# Minibinder design review: 2-amino-4-hydroxy-6-hydroxymethyldihydropteridine pyrophosphokinase

The target is bacterial 2-amino-4-hydroxy-6-hydroxymethyldihydropteridine pyrophosphokinase.

Target sequence: MTAYVSLGANLGEPKRQLREALDRLAREEGLRVSALSSLYRTEPVGPVPQPPFLNAAAALDTPLSPRETLDALLRAERAMGRERTVRWGPRAIDLDLLLHGDSVVGEPGLVLPHPHMHERRFVLAPLAEIAPDAVHPVLGKSVAQLLAALSGEGGWVERLEGRW

Starting binder: MSDEDEFLDELLDFMYEFLILLHMLRRELSKAAEDGFPEGAEELEEVDEIIEEASEMYKAIRRYLYRRKARRAAQ

Folding the sequences together gives this model.
């Protein structure tokens, strides 16, 4: 089973935060990182001014259920929050479960496909790099089709060169 | 963000959750049809029509919200 995850950070050293998050996910029992996108510098959205984000997408090979996969992401987020509350200050790391195979789930705290992925260029652009043909089972479109449909919405994104 | 934009965002969230529930219902009806319950097959066709209509309404409201935000950004 393949799950797709969006990663984002914009405070402190966001590249280091993203790398640490991936390392933590790779150590989770039942998760294997099978693909990783380039880094993207992306426009922050919302009313509060923020520095630009670094975003990426990852594919996870897993026998875990959607709920178990989400719990692993939440564990990684919590571990990074707790470890960062001291001298270096809290760092927001965002790990979002986008897709888990063709699962359609509507439960408290778990909605799949992710309810906003199809609106967010900072999600779709990195995801399309590694999984352009993955299908959104509710909207019936591939990731590439969803990205193309965004037109001018979703904010600017800039693919960064090099492996990270 | 205007109050109207916030309302439309919330409406879209609700409609997406509605599509999720419709797809979950469809999967249950598909299981019933495979188990040989004739009502499941008839209900599946009806639910597919509802999904089609709800999907078209969702797309239309998304387009409306995008155009509305684009006009306001152009001010």

However plausible they seem, all structures and binding effects here are computed predictions, not measurements.

## Central contacts of both helices

Round 1 makes the binder substitutions Tyr16→Leu and Ile20→Trp. Predicted affinity is far lower than for the starting design, which remains the incumbent. Tyr16 lies against target Val111, Pro115, His118 and His136 and hydrogen-bonds to the Pro113 backbone, while Ile20 covers target Val104 and Val111. The variant cannot be placed reliably. Leucine lacks the hydroxyl and tryptophan may crowd the valines, so either could be responsible.

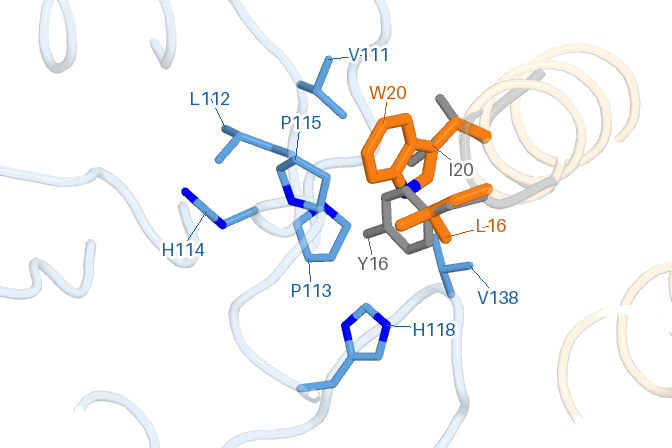
Tyr16→Leu and Ile20→Trp are overlaid on the incumbent's pose near target Val111, Pro113 and His118, with old side chains gray, new ones orange and target residues blue. Each close-up shows one of several predicted models, with close polar atoms joined by dashes; the text goes by what most predictions agree on, which may be fewer bonds.

Round 2 pairs Ile20→Leu with Arg62→Lys and scores far below the incumbent. Binder Arg62 rests on target His118 and forms a salt bridge with Glu153. Hydrophobicity and charge are preserved, yet no dependable binding mode emerges, suggesting that shape or reach matters at one or both positions.

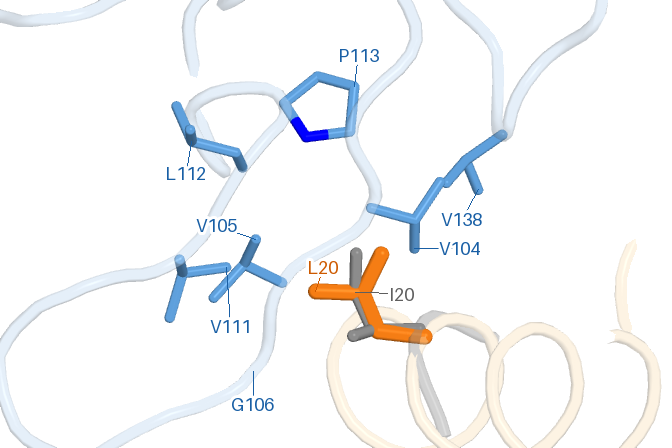
Ile20→Leu is overlaid on the incumbent's pose beside target Val104 and Val111.

Round 3 combines Arg27→Met with Arg62→Lys. Predicted affinity is much lower, and the placement is uncertain. Methionine cannot reproduce Arg27's hydrogen bond to the backbone of target Asp102, though the lysine shared with the previous round could also explain the loss.

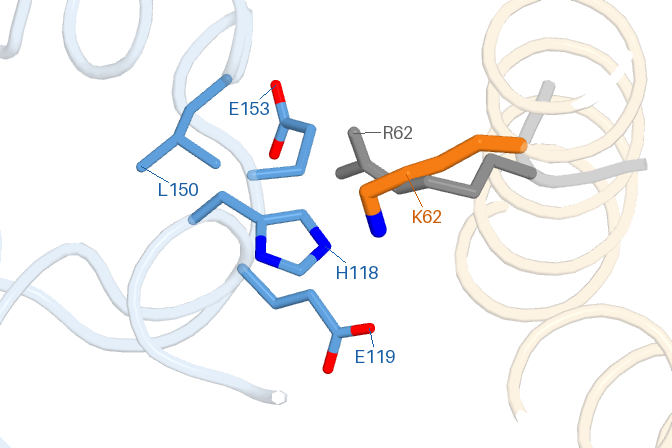
Arg62→Lys appears with target His118 and Glu153.

With Arg62→Trp and Tyr66→Asp, round 4 scores far below the incumbent and yields no convincing complex. Both original residues reach target Glu153 from the second helix. Removing a positive charge and adding a negative one plausibly turns attraction into repulsion.

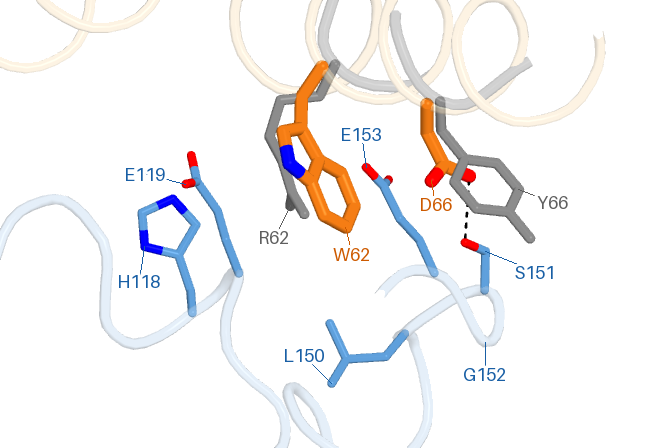
Arg62→Trp and Tyr66→Asp are shown near target His118, Gly152 and Glu153.

## Around the hydrophobic patches

Round 5 tests Met24→Asn alone, and predicted affinity is far lower. This first-helix methionine only grazes target Val104, Val105 and Gly106, and the variant has no reliable pose, so contacts hardly explain so large a drop. Asparagine may weaken the helix or suit these nonpolar surroundings poorly.

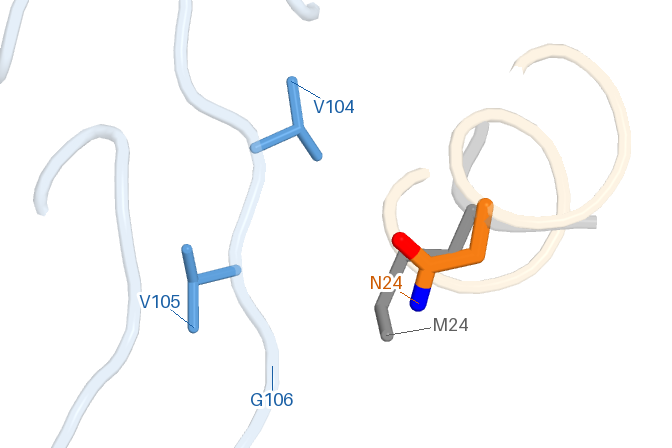
Met24→Asn is drawn beside target Val104, Val105 and Gly106.

Lys59→Phe, in round 6, scores below the incumbent. Where the second-helix lysine has no lasting partner, phenylalanine meets target Leu139, Lys141 and Leu146. Binder Met24 also gains target Gly106, and Arg62 a hydrogen bond to the target's His118 backbone. However, binder Tyr16 and Ile20 lose target Val111, and Arg27 loses its backbone hydrogen bond. The new patch seems to come at the expense of more valuable contacts.

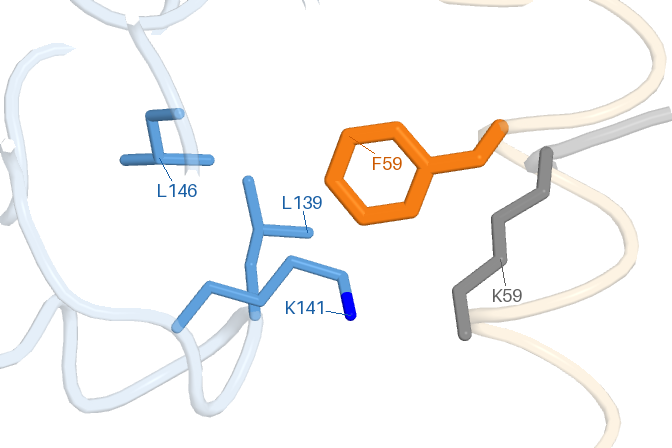
Lys59→Phe appears with target Leu139, Lys141 and Leu146.

Round 7 introduces Leu19→Tyr, for which predicted affinity is much lower. The leucine leans from the first helix onto target Val138, whereas the variant finds no trustworthy fit. An aromatic ring may be too bulky here.

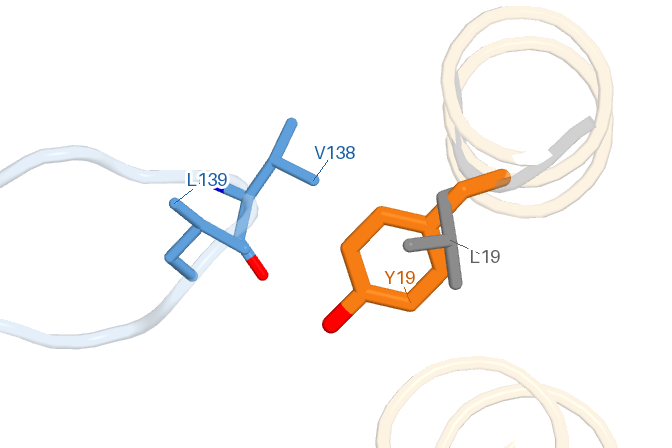
Leu19→Tyr is superimposed on the incumbent's pose near target Val138 and Leu139.

In round 8, Ile20→Phe scores far below the incumbent, with no settled pose. This isolates position 20 and suggests that the surface formed by target Val104 and Val111 accommodates a compact, branched side chain more readily than a ring.

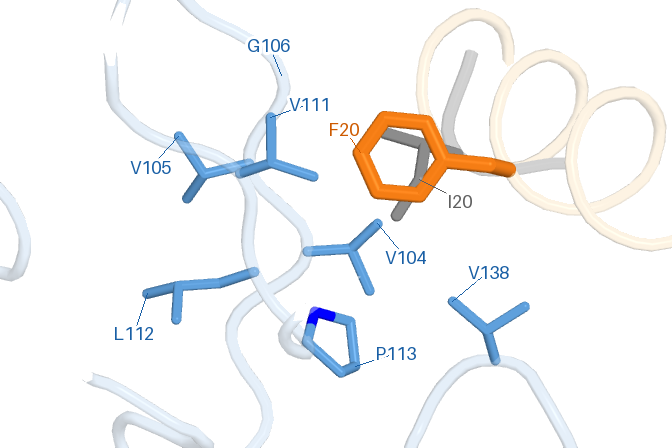
Ile20→Phe is shown with target Val104, Val111 and Pro113.

## The Glu153 and Val138 loops of the target

Round 9 brings Glu17→Asp and Tyr66→Thr, and predicted affinity is lower. Neither acid at binder position 17 engages the target steadily. Threonine still touches target Glu153, and binder Arg27 even gains a salt bridge to target Asp102, so the contacts leave the decline unexplained. The modest helix-forming tendency of both new residues may contribute.

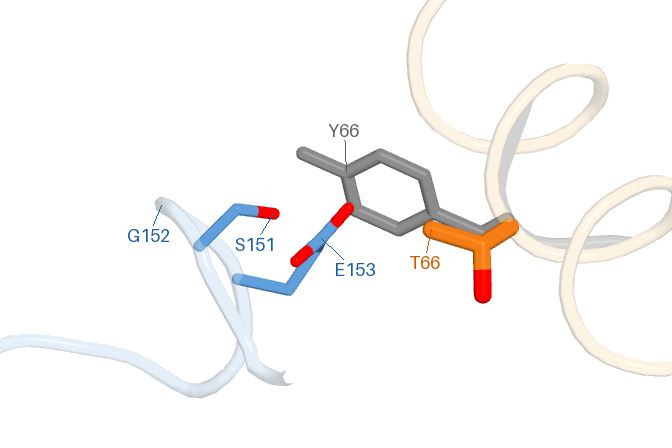
Tyr66→Thr is drawn near target Ser151, Gly152 and Glu153.

Arg62→His, alone in round 10, scores far below the incumbent and leaves the binding mode unresolved. Histidine is shorter and mostly neutral, so it probably cannot sustain the salt bridge to target Glu153.

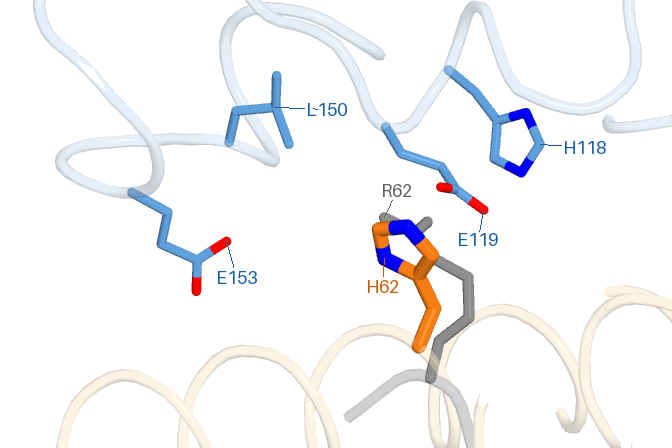
Arg62→His appears beside target His118 and Glu153.

Round 11 tries Leu19→Phe. Predicted affinity is far lower, and no credible pose replaces the one in which leucine meets target Val138. Since phenylalanine fares like tyrosine, the ring is a likelier problem than the hydroxyl.

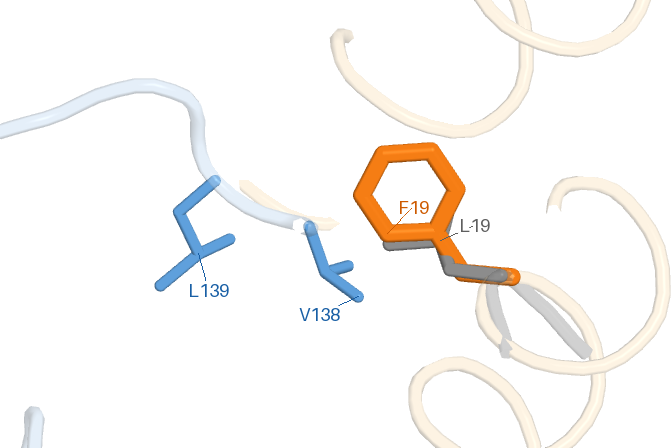
Leu19→Phe is overlaid on the incumbent's pose by target Val138 and Leu139.

With His23→Asn, round 12 scores far below the incumbent and cannot be positioned with confidence. Binder His23 also contacts target Val138, one helical turn beyond binder Leu19. Asparagine can form hydrogen bonds but may offer too little surface to replace the ring.

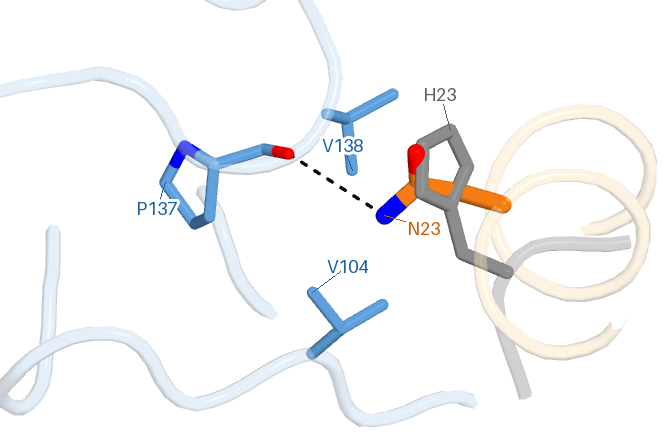
His23→Asn is shown with target Val104, Pro137 and Val138.

## The helix flanks

Round 13 combines Glu17→Met and Arg71→Ala. Predicted affinity is higher, and this variant becomes the incumbent, carrying both substitutions forward. Unlike the glutamate, Met17 settles against target Val111, and binder Met24 now sits firmly on target Val104 and Val105. Binder position 71 has no stable target contact before or after. Broader hydrophobic coverage is a reasonable explanation, although neither substitution is tested alone.

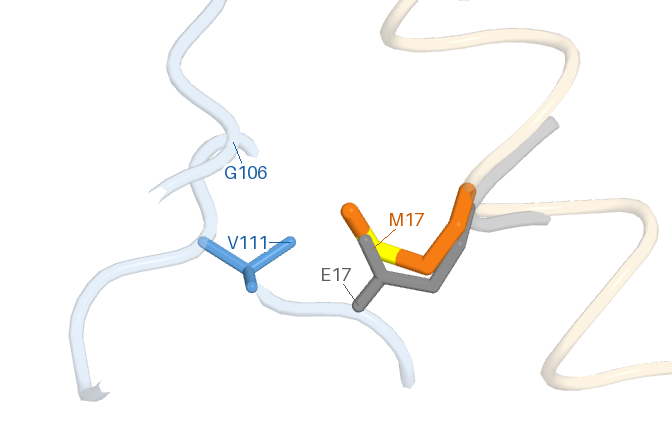
Glu17→Met is drawn with target Gly106 and Val111.

Lys69→Arg, in round 14, scores about level with the new incumbent and is not kept. Neither side chain holds a target contact from this spot late in the second helix, and the charge is unchanged.

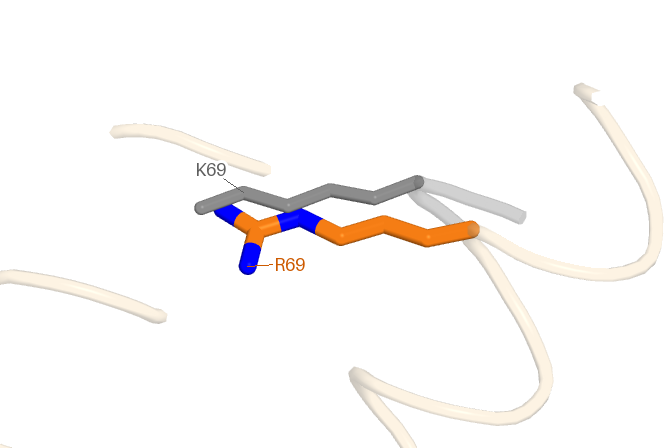
Lys69→Arg is shown with no target residue close enough to draw.

Round 15 makes Asp13→Gln and Tyr66→Glu, and predicted affinity is lower. Binder position 13 gives up a faint contact with target His116. In the incumbent, Tyr66 lies along target Gly152 and Glu153 and hydrogen-bonds to the Ser151 backbone, whereas glutamate merely brushes Glu153. Lost ring contacts and charge repulsion are plausible causes, but the two substitutions cannot be separated.

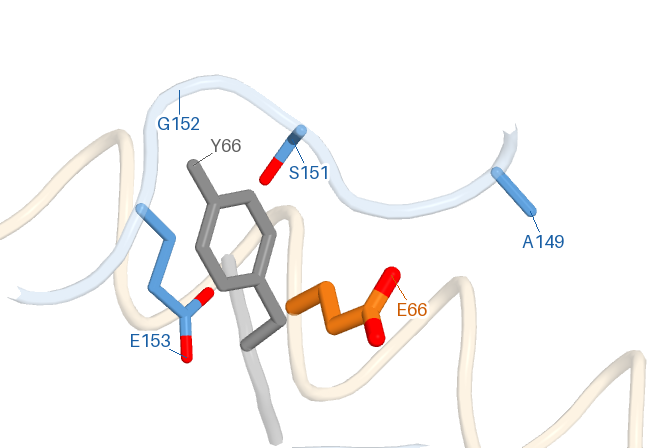
Tyr66→Glu appears near target Ser151, Gly152 and Glu153.

## The middle of the first helix

In round 16, Tyr16→Gln scores far below the incumbent, without a reliable complex. Glutamine can donate a hydrogen bond, but it probably cannot both reach the backbone of target Pro113 and fill the ring's place against Pro115, His118 and His136.

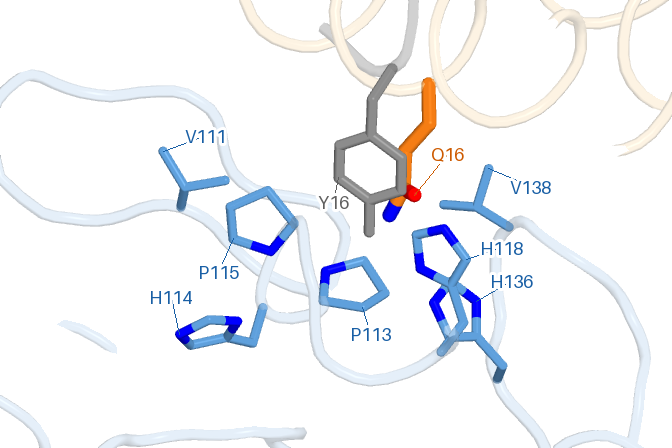
Tyr16→Gln is shown among target Pro113, Pro115, His118 and His136.

Round 17 pairs Tyr16→Lys with Leu19→Trp. Predicted affinity is much lower, and the pose is indeterminate. The pair removes the ring beside target Pro115 and adds one beside target Val138, and earlier single substitutions suggest that either change could suffice.

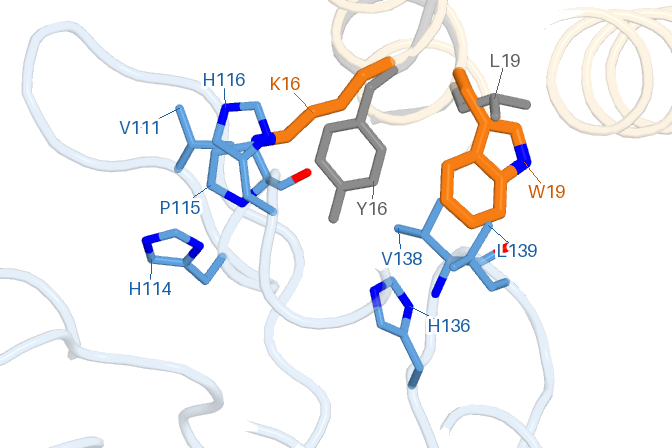
Tyr16→Lys and Leu19→Trp are superimposed on the incumbent's pose near target Pro115, His136 and Val138.

Round 18 tests Ile20→Val, which scores above the incumbent and replaces it. Valine keeps target Val104 but gives up Val111, while binder Leu19 and Tyr58 lose their contacts with target Val138 and Leu139, respectively. These losses do not explain the gain. Valine retains isoleucine's branching next to the backbone with less bulk, which may let the helix seat more comfortably.

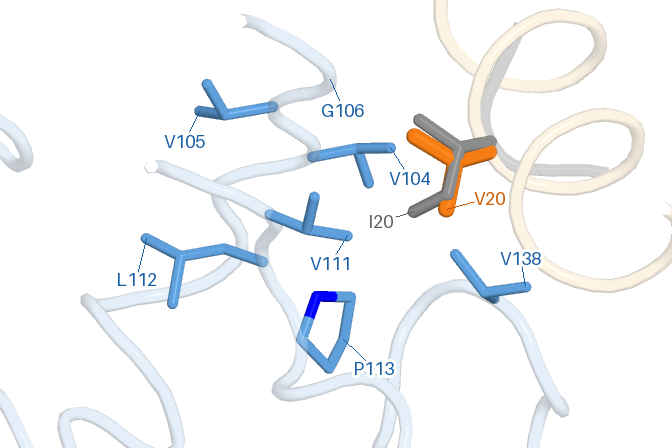
Ile20→Val is drawn beside target Val104 and Val111.

## The interface as a whole

The best design carries Glu17→Met, Ile20→Val and Arg71→Ala. Its predicted affinity is far higher than the starting design's, and its interface is modelled with confidence.

Final binder: MSDEDEFLDELLDFMYMFLVLLHMLRRELSKAAEDGFPEGAEELEEVDEIIEEASEMYKAIRRYLYRRKAARAAQ

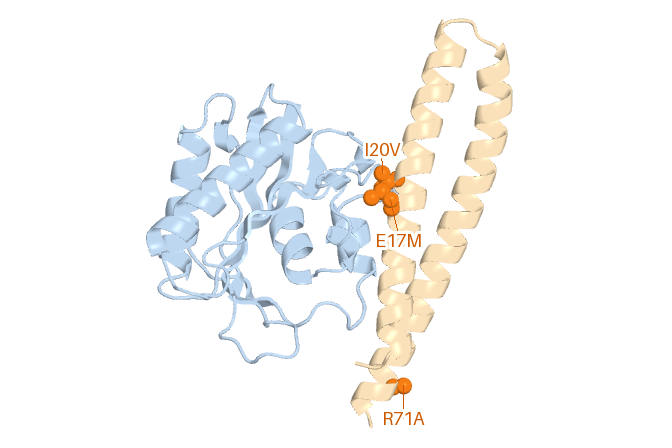
The final complex shows the target in pale blue and the binder in pale orange, with side chains that differ from the start as orange spheres.

On the binder's first helix, the predictions favor tyrosine at 16, with its ring among target Val111, Pro115, His118 and His136 and a hydrogen bond to the Pro113 backbone. They favor a small, beta-branched residue at 20 against target Val104, flanked by methionines at 17 and 24 that cover target Val111, Val104 and Val105. Binder His23 and Arg27 add hydrogen bonds to the backbones of target Val138 and Asp102, respectively.

On the second helix, they favor arginine at 62 for its salt bridge to target Glu153. Binder Tyr66 lies over the same loop, and Tyr58 hydrogen-bonds to target His118. The evidence is weaker for binder positions 17, 27 and 66, which change only in pairs, and position 58 is never varied.

The predictions argue against aromatic rings at binder positions 19, 20 and 59, asparagine at 23 or 24, replacing Tyr16 or Arg62, and probably acids facing target Glu153. A close fit to the target's valines appears to matter more than added bulk or extra contacts.